The target was a CYTH domain-containing protein from Bacillota.

Target sequence: MASSTMILASGSGSVYNEGQKPKRSAAMGREFELKYRAEAWDLEKIRRKFGNFREISMETTYYDTPELALRARRWTLRRRLENGVSVCTVKTPLPDGSRGEWETEAPDIREGLPKLIALGAPGELAELVKAGVSPFCGARFTRLAKLLPTEDGTVELALDQGVLLGVGRELPFAEVEVELKSGSDRGAEAFAQALAAEFGLSVQPKSKLARAMALA

Starting minibinder, 92 residues: SKEEEAEELEDMAYDIIRFRIRLIFANNFLQRVLEKIQERLRARRGRGGPLTRLLKKLAKLVAKAIKAIEKAYKAAEKILDALVRAEHALEQ

Structure prediction before any mutation:
Amino acid sequence: MASSTMILASGSGSVYNEGQKPKRSAAMGREFELKYRAEAWDLEKIRRKFGNFREISMETTYYDTPELALRARRWTLRRRLENGVSVCTVKTPLPDGSRGEWETEAPDIREGLPKLIALGAPGELAELVKAGVSPFCGARFTRLAKLLPTEDGTVELALDQGVLLGVGRELPFAEVEVELKSGSDRGAEAFAQALAAEFGLSVQPKSKLARAMALA
Amino acid sequence: SKEEEAEELEDMAYDIIRFRIRLIFANNFLQRVLEKIQERLRARRGRGGPLTRLLKKLAKLVAKAIKAIEKAYKAAEKILDALVRAEHALEQ
């Protein structure tokens, strides 16, 4: 029986082909990842197994309208500093259960929004946020990242540790992500399931945003 | 050393990942151009002439450019996989 991890990790966009296809988007930016709960101890064991990780300091701010219009549609709008580089991202659910992801360097959300739309993010985004968006929660964490081969491609293994930020509240967290970079979903799943089995990790069904929102 | 060589290969792999992002941006731009040309062609349905012929020619050229970008993207994926496998082998 397929694990619940597969259900939680299926939200990414697809690459277009030339046949009868829907209106264009940034489909080449497909996201497929598997997320696991972890303790700091688990992260250290994994770090020791794989060795040389790249360290990235992450400061994330999530944005929405006062009516939470983006969240109501299960959209995520964020700005994140990655070792000081400002990156803006929008993620949307797609009809097939996958997610679209558009991401660009931009100094702030105001400048990032038109770039994200140019990358193929839905134009509806501009209408929804016309009156403005505000920060409402976030996260501050260190990511240890490493690119590793799967049976048919490449994944990025990420070990995240830090705090989720609500309004006046913080919650420590640690987690493991396995993100498909090339190859098949099955290859990434096989890698992630083997990792989770070796280190006794359980599925994390909730995004950082969902957990940080619960603190707000 | 082997550790230094592995780090260099991983750095190159991340360079390829960044290059793929630029290809995505270029692809999305050209797709929107193609859509605009096709909208103009649909609005001119039943009208021939030099403008219609030009728009059809432009659509073909843009589609050709899109295919070239898609091929580059697939090649970049192969390069990425090769770099990561080489780095992993050095670490064994």

Every structure and binding effect described here was predicted by computation, not measured.

The first step changed Asn27 to His in helix 1 of the binder, and the variant was expected to bind about as well as the starting design. Both side chains rested against Met28 in a target loop, so the imidazole ring apparently did the same job as the amide. The starting design remained the incumbent, the best variant so far and the basis for the next step.

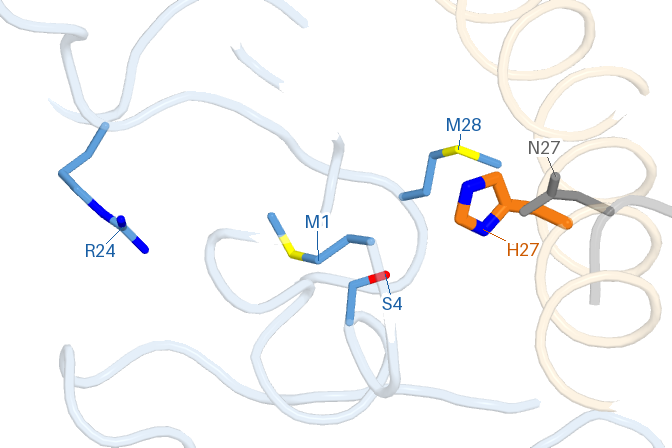
Binder Asn27 to His near target Arg24 and Met28, with the old side chain gray, the new one orange and target residues blue. These views use one predicted model apiece and draw its polar contacts as dashes; the description keeps to bonds found in a majority of the models.

Variant Asn28 to Arg behaved in the prediction as a severely compromised binder and was dropped. Asn28, on helix 1, had hydrogen-bonded to the backbone of Leu119 in a target helix. With arginine, the binder could not be placed reliably. A backbone hydrogen bond demands a particular reach, which the much longer side chain may have overshot.

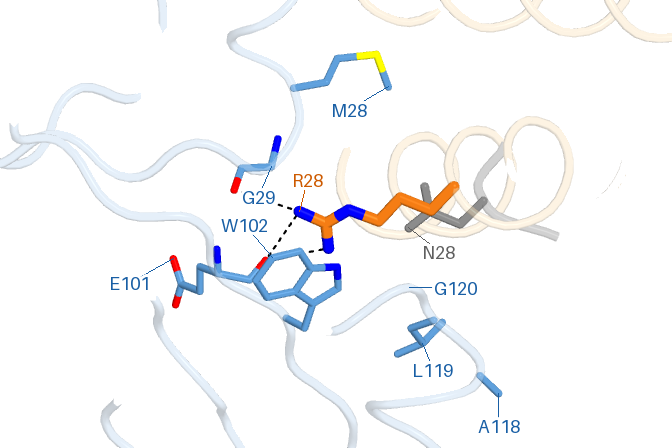
Binder Asn28 to Arg, with target Trp102, Ala118 and Leu119.

Changing Glu35 to Lys was predicted to make no difference to binding. Neither residue at this helix 1 position kept a steady contact with the target, which may explain why a charge reversal was tolerated. The incumbent stayed.

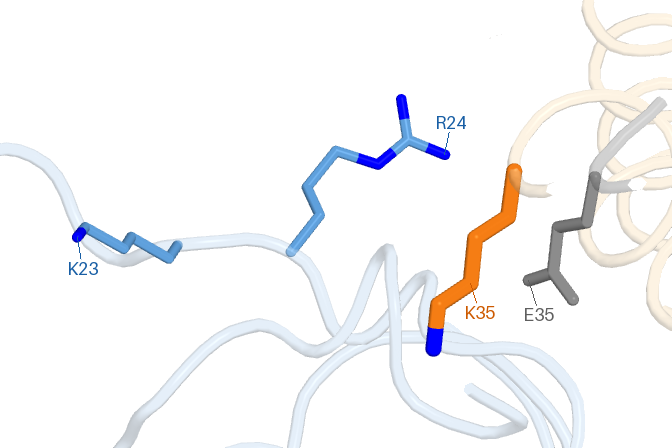
Binder Glu35 to Lys, with target Lys23 and Arg24.

The Tyr73 to Gln variant was expected to bind far less tightly than the incumbent and was set aside. Tyr73, on helix 2, had lain against target Met28, whereas the variant gave no dependable complex. Aromatic rings pack well with methionine, and the flexible, polar glutamine presumably could not supply the same surface.

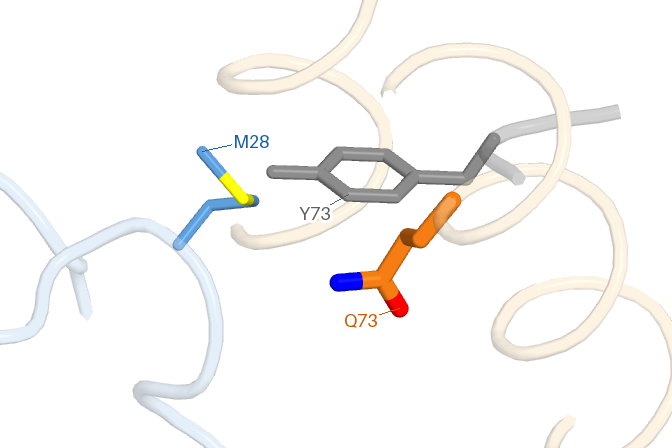
Binder Tyr73 to Gln beside target Met28.

Variant Asp81 to Glu was modelled as a poorer binder and was not kept. From helix 2, Asp81 had fitted against target Gly153 and hydrogen-bonded to the strand residues Thr154 and Ser182. The variant's position on the target was uncertain. Since the charge was conserved, the likely cause was the extra methylene, which could carry the carboxylate past its partners.

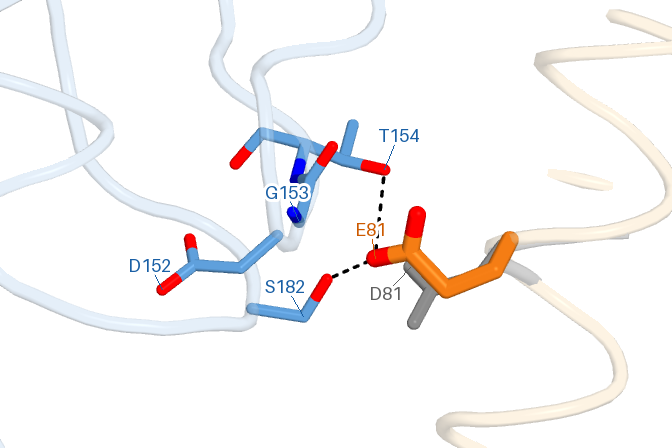
Binder Asp81 to Glu, with target Gly153, Thr154 and Ser182.

The substitution Tyr14 to Trp was predicted to impair binding greatly and was rejected. Tyr14, on helix 1, had packed against Arg54 and Leu147 on the target's strands while hydrogen-bonding to target Glu156. No convincing arrangement emerged for tryptophan. Although also aromatic, it is bulkier and lacks the hydroxyl, so both the fit and the hydrogen bond may have suffered.

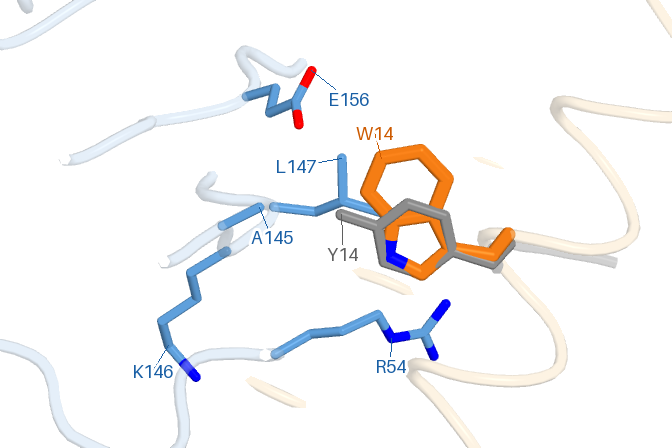
Binder Tyr14 to Trp, with target Arg54, Leu147 and Glu156.

The Glu70 to Asp variant was computed to bind less tightly than the incumbent, which was retained. Glu70, on helix 2, had no persistent partner on the target, yet shortening it left the binding mode unresolved. The contacts did not explain this result.

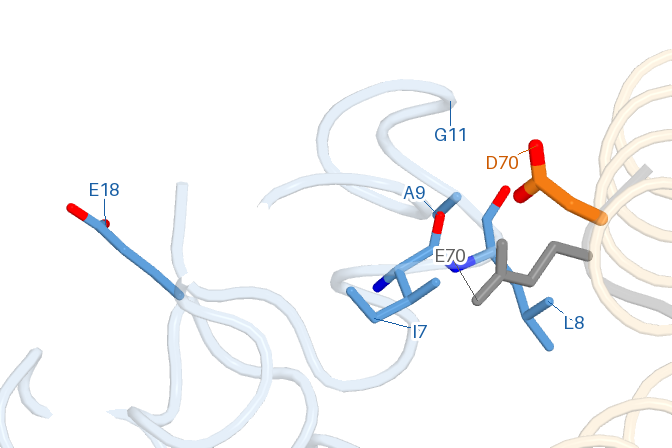
Binder Glu70 to Asp, with target Ile7, Leu8 and Glu18.

The variant combining Arg32 to Ala with Glu35 to Arg behaved in the model as a binder equivalent to the incumbent and was not carried forward. Both sites lay on helix 1. Alanine gave up the hydrogen bond from Arg32 to the backbone of target Ala118, and binder position 35 still had no lasting contact. That bond therefore appeared dispensable, at least in this pairing.

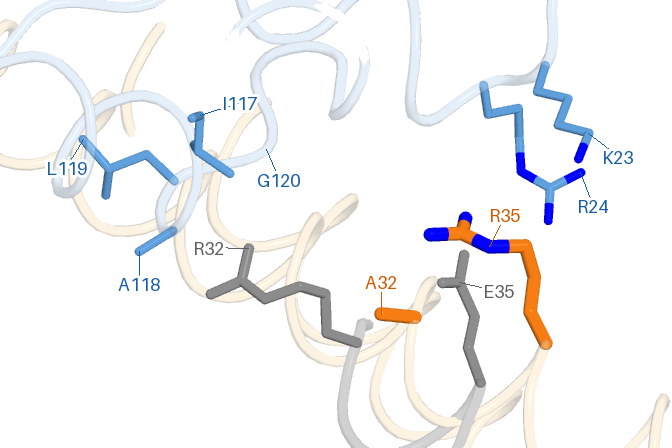
Binder Arg32 to Ala and Glu35 to Arg, with target Lys23, Arg24 and Ala118.

Changing Arg32 to Tyr was predicted to improve binding, and this variant became the incumbent. Tyrosine lost the bond to the backbone of target Ala118 and formed no steady contact of its own. Elsewhere, binder Glu91 came to rest against target Asn52, while binder Glu10 lost its hydrogen bond to the backbone of target Leu147. The binder may have settled a little differently, but the local contacts did not account for the gain.

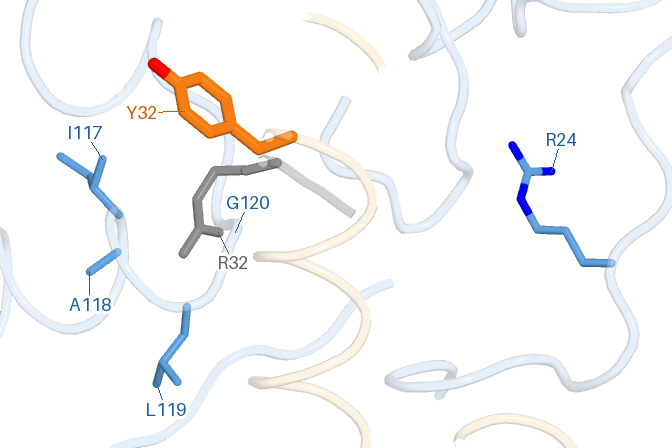
Binder Arg32 to Tyr, with target Ile117, Ala118 and Leu119.

The variant carrying Glu10 to Leu and Leu80 to Glu was expected to bind much less tightly than the new incumbent and was discarded. Glu10, on helix 1, had only grazed the target around Arg54 and Leu147, as had Leu80, on helix 2, around target Thr154 and Lys181. The variant had no trustworthy placement. Removing a charge near the arginine or adding one near the target's leucine could each have been costly, and the effects were not separated.

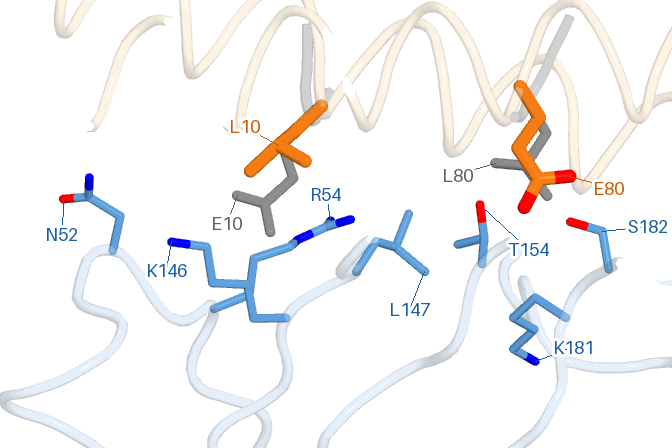
Binder Glu10 to Leu and Leu80 to Glu, with target Arg54, Leu147, Thr154 and Lys181.

The variant with Glu77 to Tyr and Val84 to Met, both on helix 2, was modelled as a far weaker binder and was not retained. Glu77 had touched target Ser182, and Val84 had nestled among target Leu147, Leu148, Pro149 and Thr154. The new contacts could not be assigned with confidence. Methionine may have been too long for a site that suited compact valine, although the bulky tyrosine could equally have been responsible.

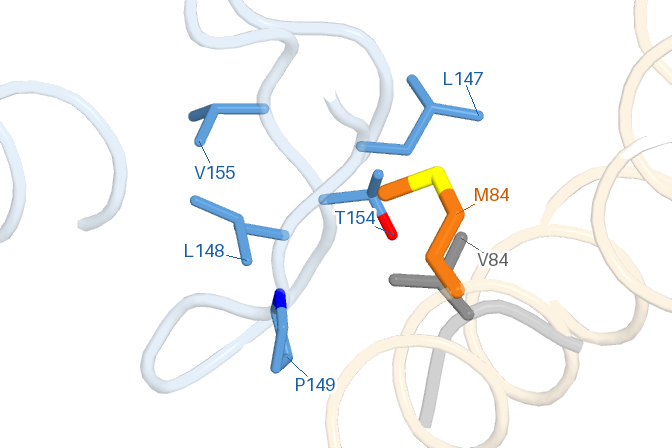
Binder Val84 to Met, with the variant laid onto the earlier design's pose, near target Leu147, Leu148, Pro149 and Thr154.

On its own, Leu80 to Met was computed to impair binding severely, leaving the incumbent in place. Leu80 had only brushed target Leu147, Thr154, Lys181 and Ser182, yet the methionine variant found no well-defined seat. Such light contacts hardly explained so large an effect. The branched leucine may instead have supported the binder's own packing.

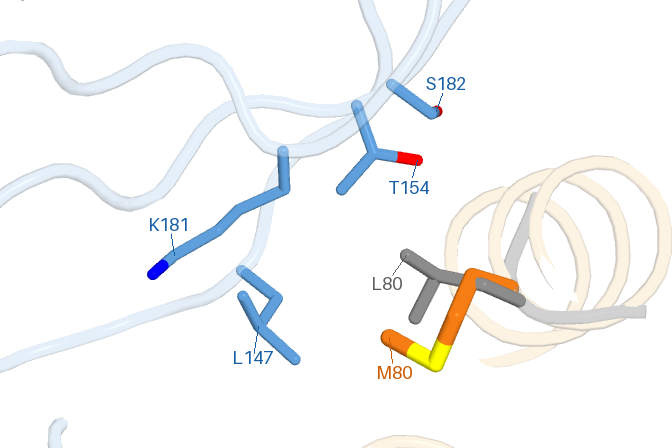
Binder Leu80 to Met, superposed on the earlier design's pose, near target Leu147, Thr154, Lys181 and Ser182.

The variant pairing Asn28 to Arg with Glu70 to Ala was predicted to bind far less tightly and was dropped. In the incumbent, Asn28 packed against target Leu119 and bonded to its backbone, while Glu70 now touched target Ser25. The variant's complex was too uncertain to interpret. Arginine at binder position 28 had already been damaging alone and was the likelier cause, though the alanine may have contributed.

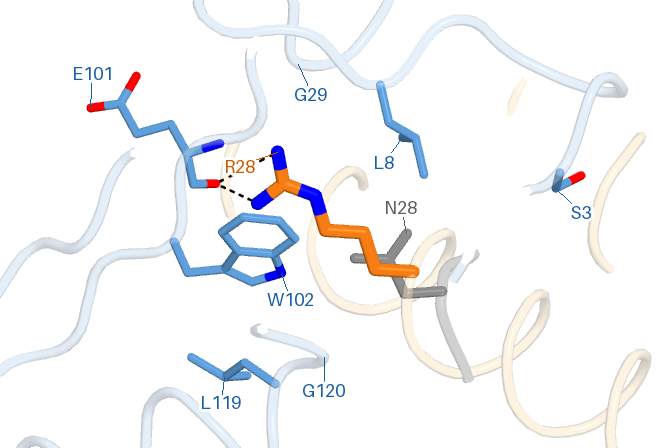
Binder Asn28 to Arg, with target Glu101, Trp102 and Leu119.

Variant Ile21 to Lys behaved in the prediction as an improved binder and became the incumbent, with Tyr32 retained. Ile21, on helix 1, had made no steady contact, whereas lysine formed a salt bridge with Glu103 on a target strand. Its length and positive charge plausibly explained the gain. Binder Phe25 also shifted from target Leu119 to Glu103, and binder Glu10 regained its bond to the backbone of target Leu147. In exchange, binder Asn28 lost its hydrogen bond to target Leu119, and binder Glu91 no longer packed against target Asn52.

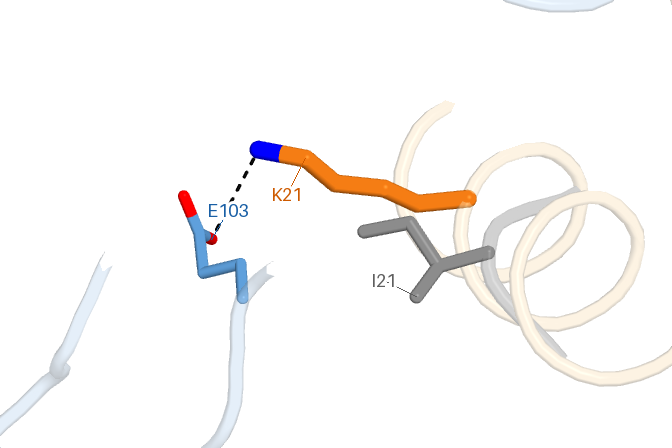
Binder Ile21 to Lys beside target Glu103.

Changing Ile24 to Lys was predicted to leave binding about the same, and the substitution was not adopted. Like isoleucine, lysine at this helix 1 site lay against target Met28 and Gly29, and it added a salt bridge to target Glu101. Its aliphatic stem apparently preserved the packing, while the new ion pair may have only repaid the cost of taking the charges out of water.

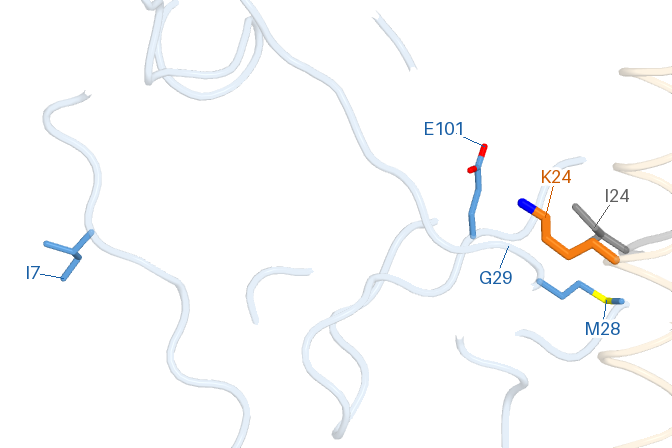
Binder Ile24 to Lys, with target Met28, Gly29 and Glu101.

The variant with Leu80 to Pro and Arg85 to Met was expected to bind less tightly than the incumbent and was set aside. Pro80, like the leucine, made only marginal contact. Met85 kept the packing against target Pro149 but lost arginine's hydrogen bonds to the loop backbone at target Thr150 and Gly153. Binder Arg20, Glu77 and Val84 also lost contacts with target Lys181, Ser182 and Thr154, respectively, although binder Glu10 gained a salt bridge to target Arg54 and packing against Leu147. Either the missing bonds or a distortion of helix 2 by proline could have caused the decline.

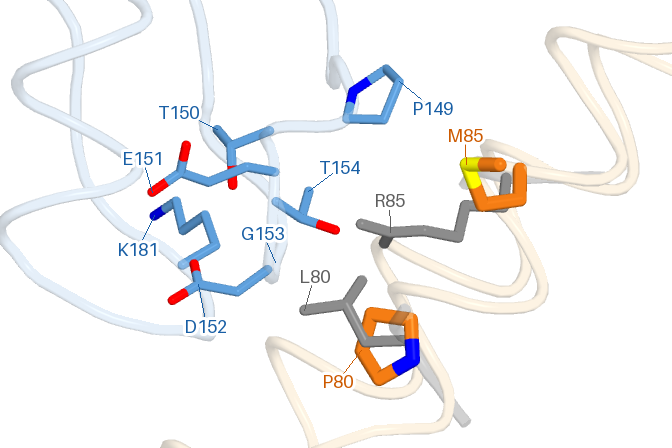
Binder Leu80 to Pro and Arg85 to Met, with target Pro149, Thr150, Gly153 and Thr154.

The variant combining Glu10 to Ser with Glu77 to Asn was modelled as a stronger binder and became the incumbent. Ser10 hydrogen-bonded to target Arg54, replacing glutamate's bond to the backbone of target Leu147, and Asn77 preserved the contact with target Ser182. Shorter, neutral polar side chains may have been easier to accommodate against these strands, but neither substitution was tested alone.

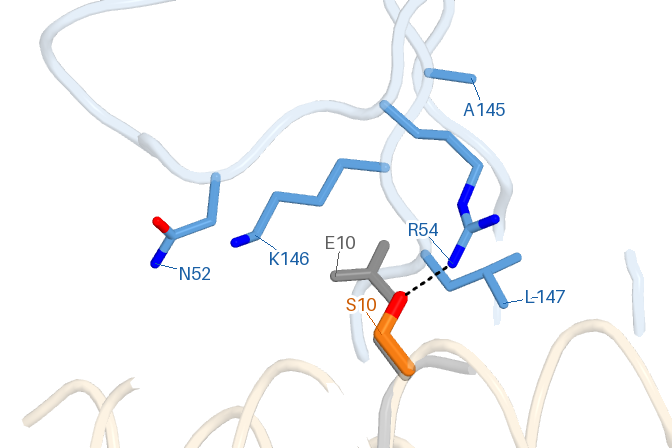
Binder Glu10 to Ser, with target Asn52, Arg54 and Leu147.

Together, Asp11 to Glu and Lys21 to Leu were predicted to impair binding greatly, and neither was kept. The salt bridges from these helix 1 positions to target Arg54 and Glu103, respectively, both dwindled to glancing contacts. Binder Ser10 lost its bond to target Arg54, and binder Arg18 came close to that like charge. Binder Glu87 also lost its salt bridge to target Lys146, while binder Glu70 gained contact with target Met28. Disrupted charge pairing was the likely cause, though the share due to each substitution was unknown.

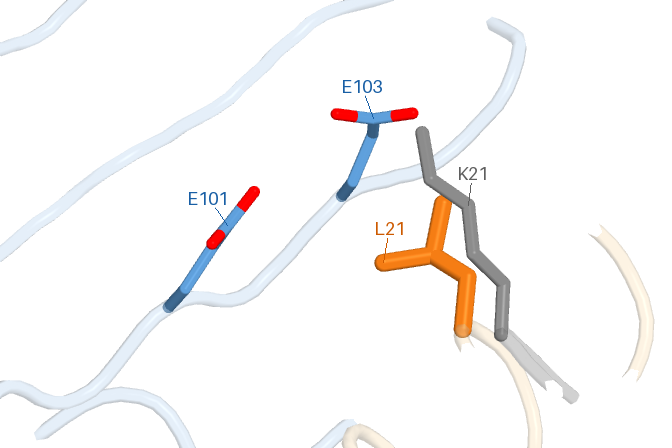
Binder Lys21 to Leu, with target Glu101 and Glu103.

The highest-ranked design of the series carried Glu10 to Ser, Ile21 to Lys, Arg32 to Tyr and Glu77 to Asn. It was predicted to bind far better than the starting design, and its interface was modelled with confidence.

Final sequence: SKEEEAEELSDMAYDIIRFRKRLIFANNFLQYVLEKIQERLRARRGRGGPLTRLLKKLAKLVAKAIKAIEKAYKAANKILDALVRAEHALEQ

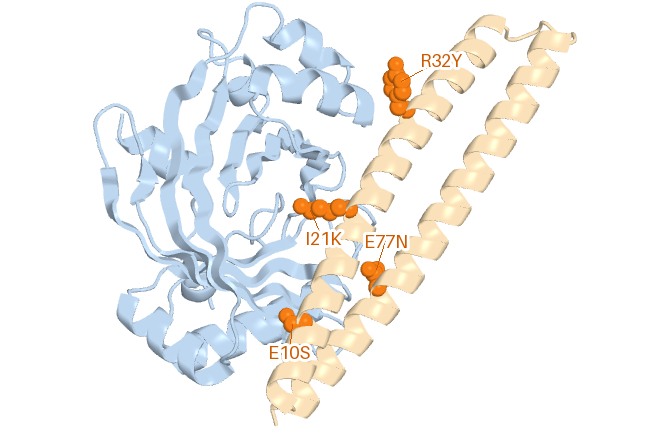
The whole final complex, with the target pale blue, the binder pale orange and the side chains that differ from the start as orange spheres.

Overall, the predictions favored a helical binder that met the target's strands with matched charges and closely fitted side chains. On helix 1, this meant Asp11 and the small, polar Ser10 facing target Arg54, and a positive Lys21 reaching target Glu103. Tyrosine was preferred to tryptophan at binder position 14, where it combined packing with a hydrogen bond to target Glu156. Nearby, binder Ile17 covered target Leu147 and Lys181, and binder Arg20 bonded to the latter's backbone.

On helix 2, the favored arrangement placed a short carboxylate, Asp81, against target Thr154 and Ser182, with neutral Asn77 and branched Leu80 alongside. Compact Val84 and the backbone-bonding Arg85 met the target around Pro149, and acidic Glu87 and Glu91 paired with target Lys146, although none of these four was varied alone. Target Met28 was better served by an aromatic ring than an amide at binder position 73, while positions 24 and 27 accepted replacements that kept their packing. Binder Tyr32 was favored without an evident contact, and position 35 tolerated either charge.

The predictions disfavored larger side chains at binder positions 14, 28 and 81, methionine at 80 and aspartate at 70, even where the chemistry was conserved. They also went against the combinations that put proline into helix 2 or broke the salt bridges to target Arg54 and Glu103.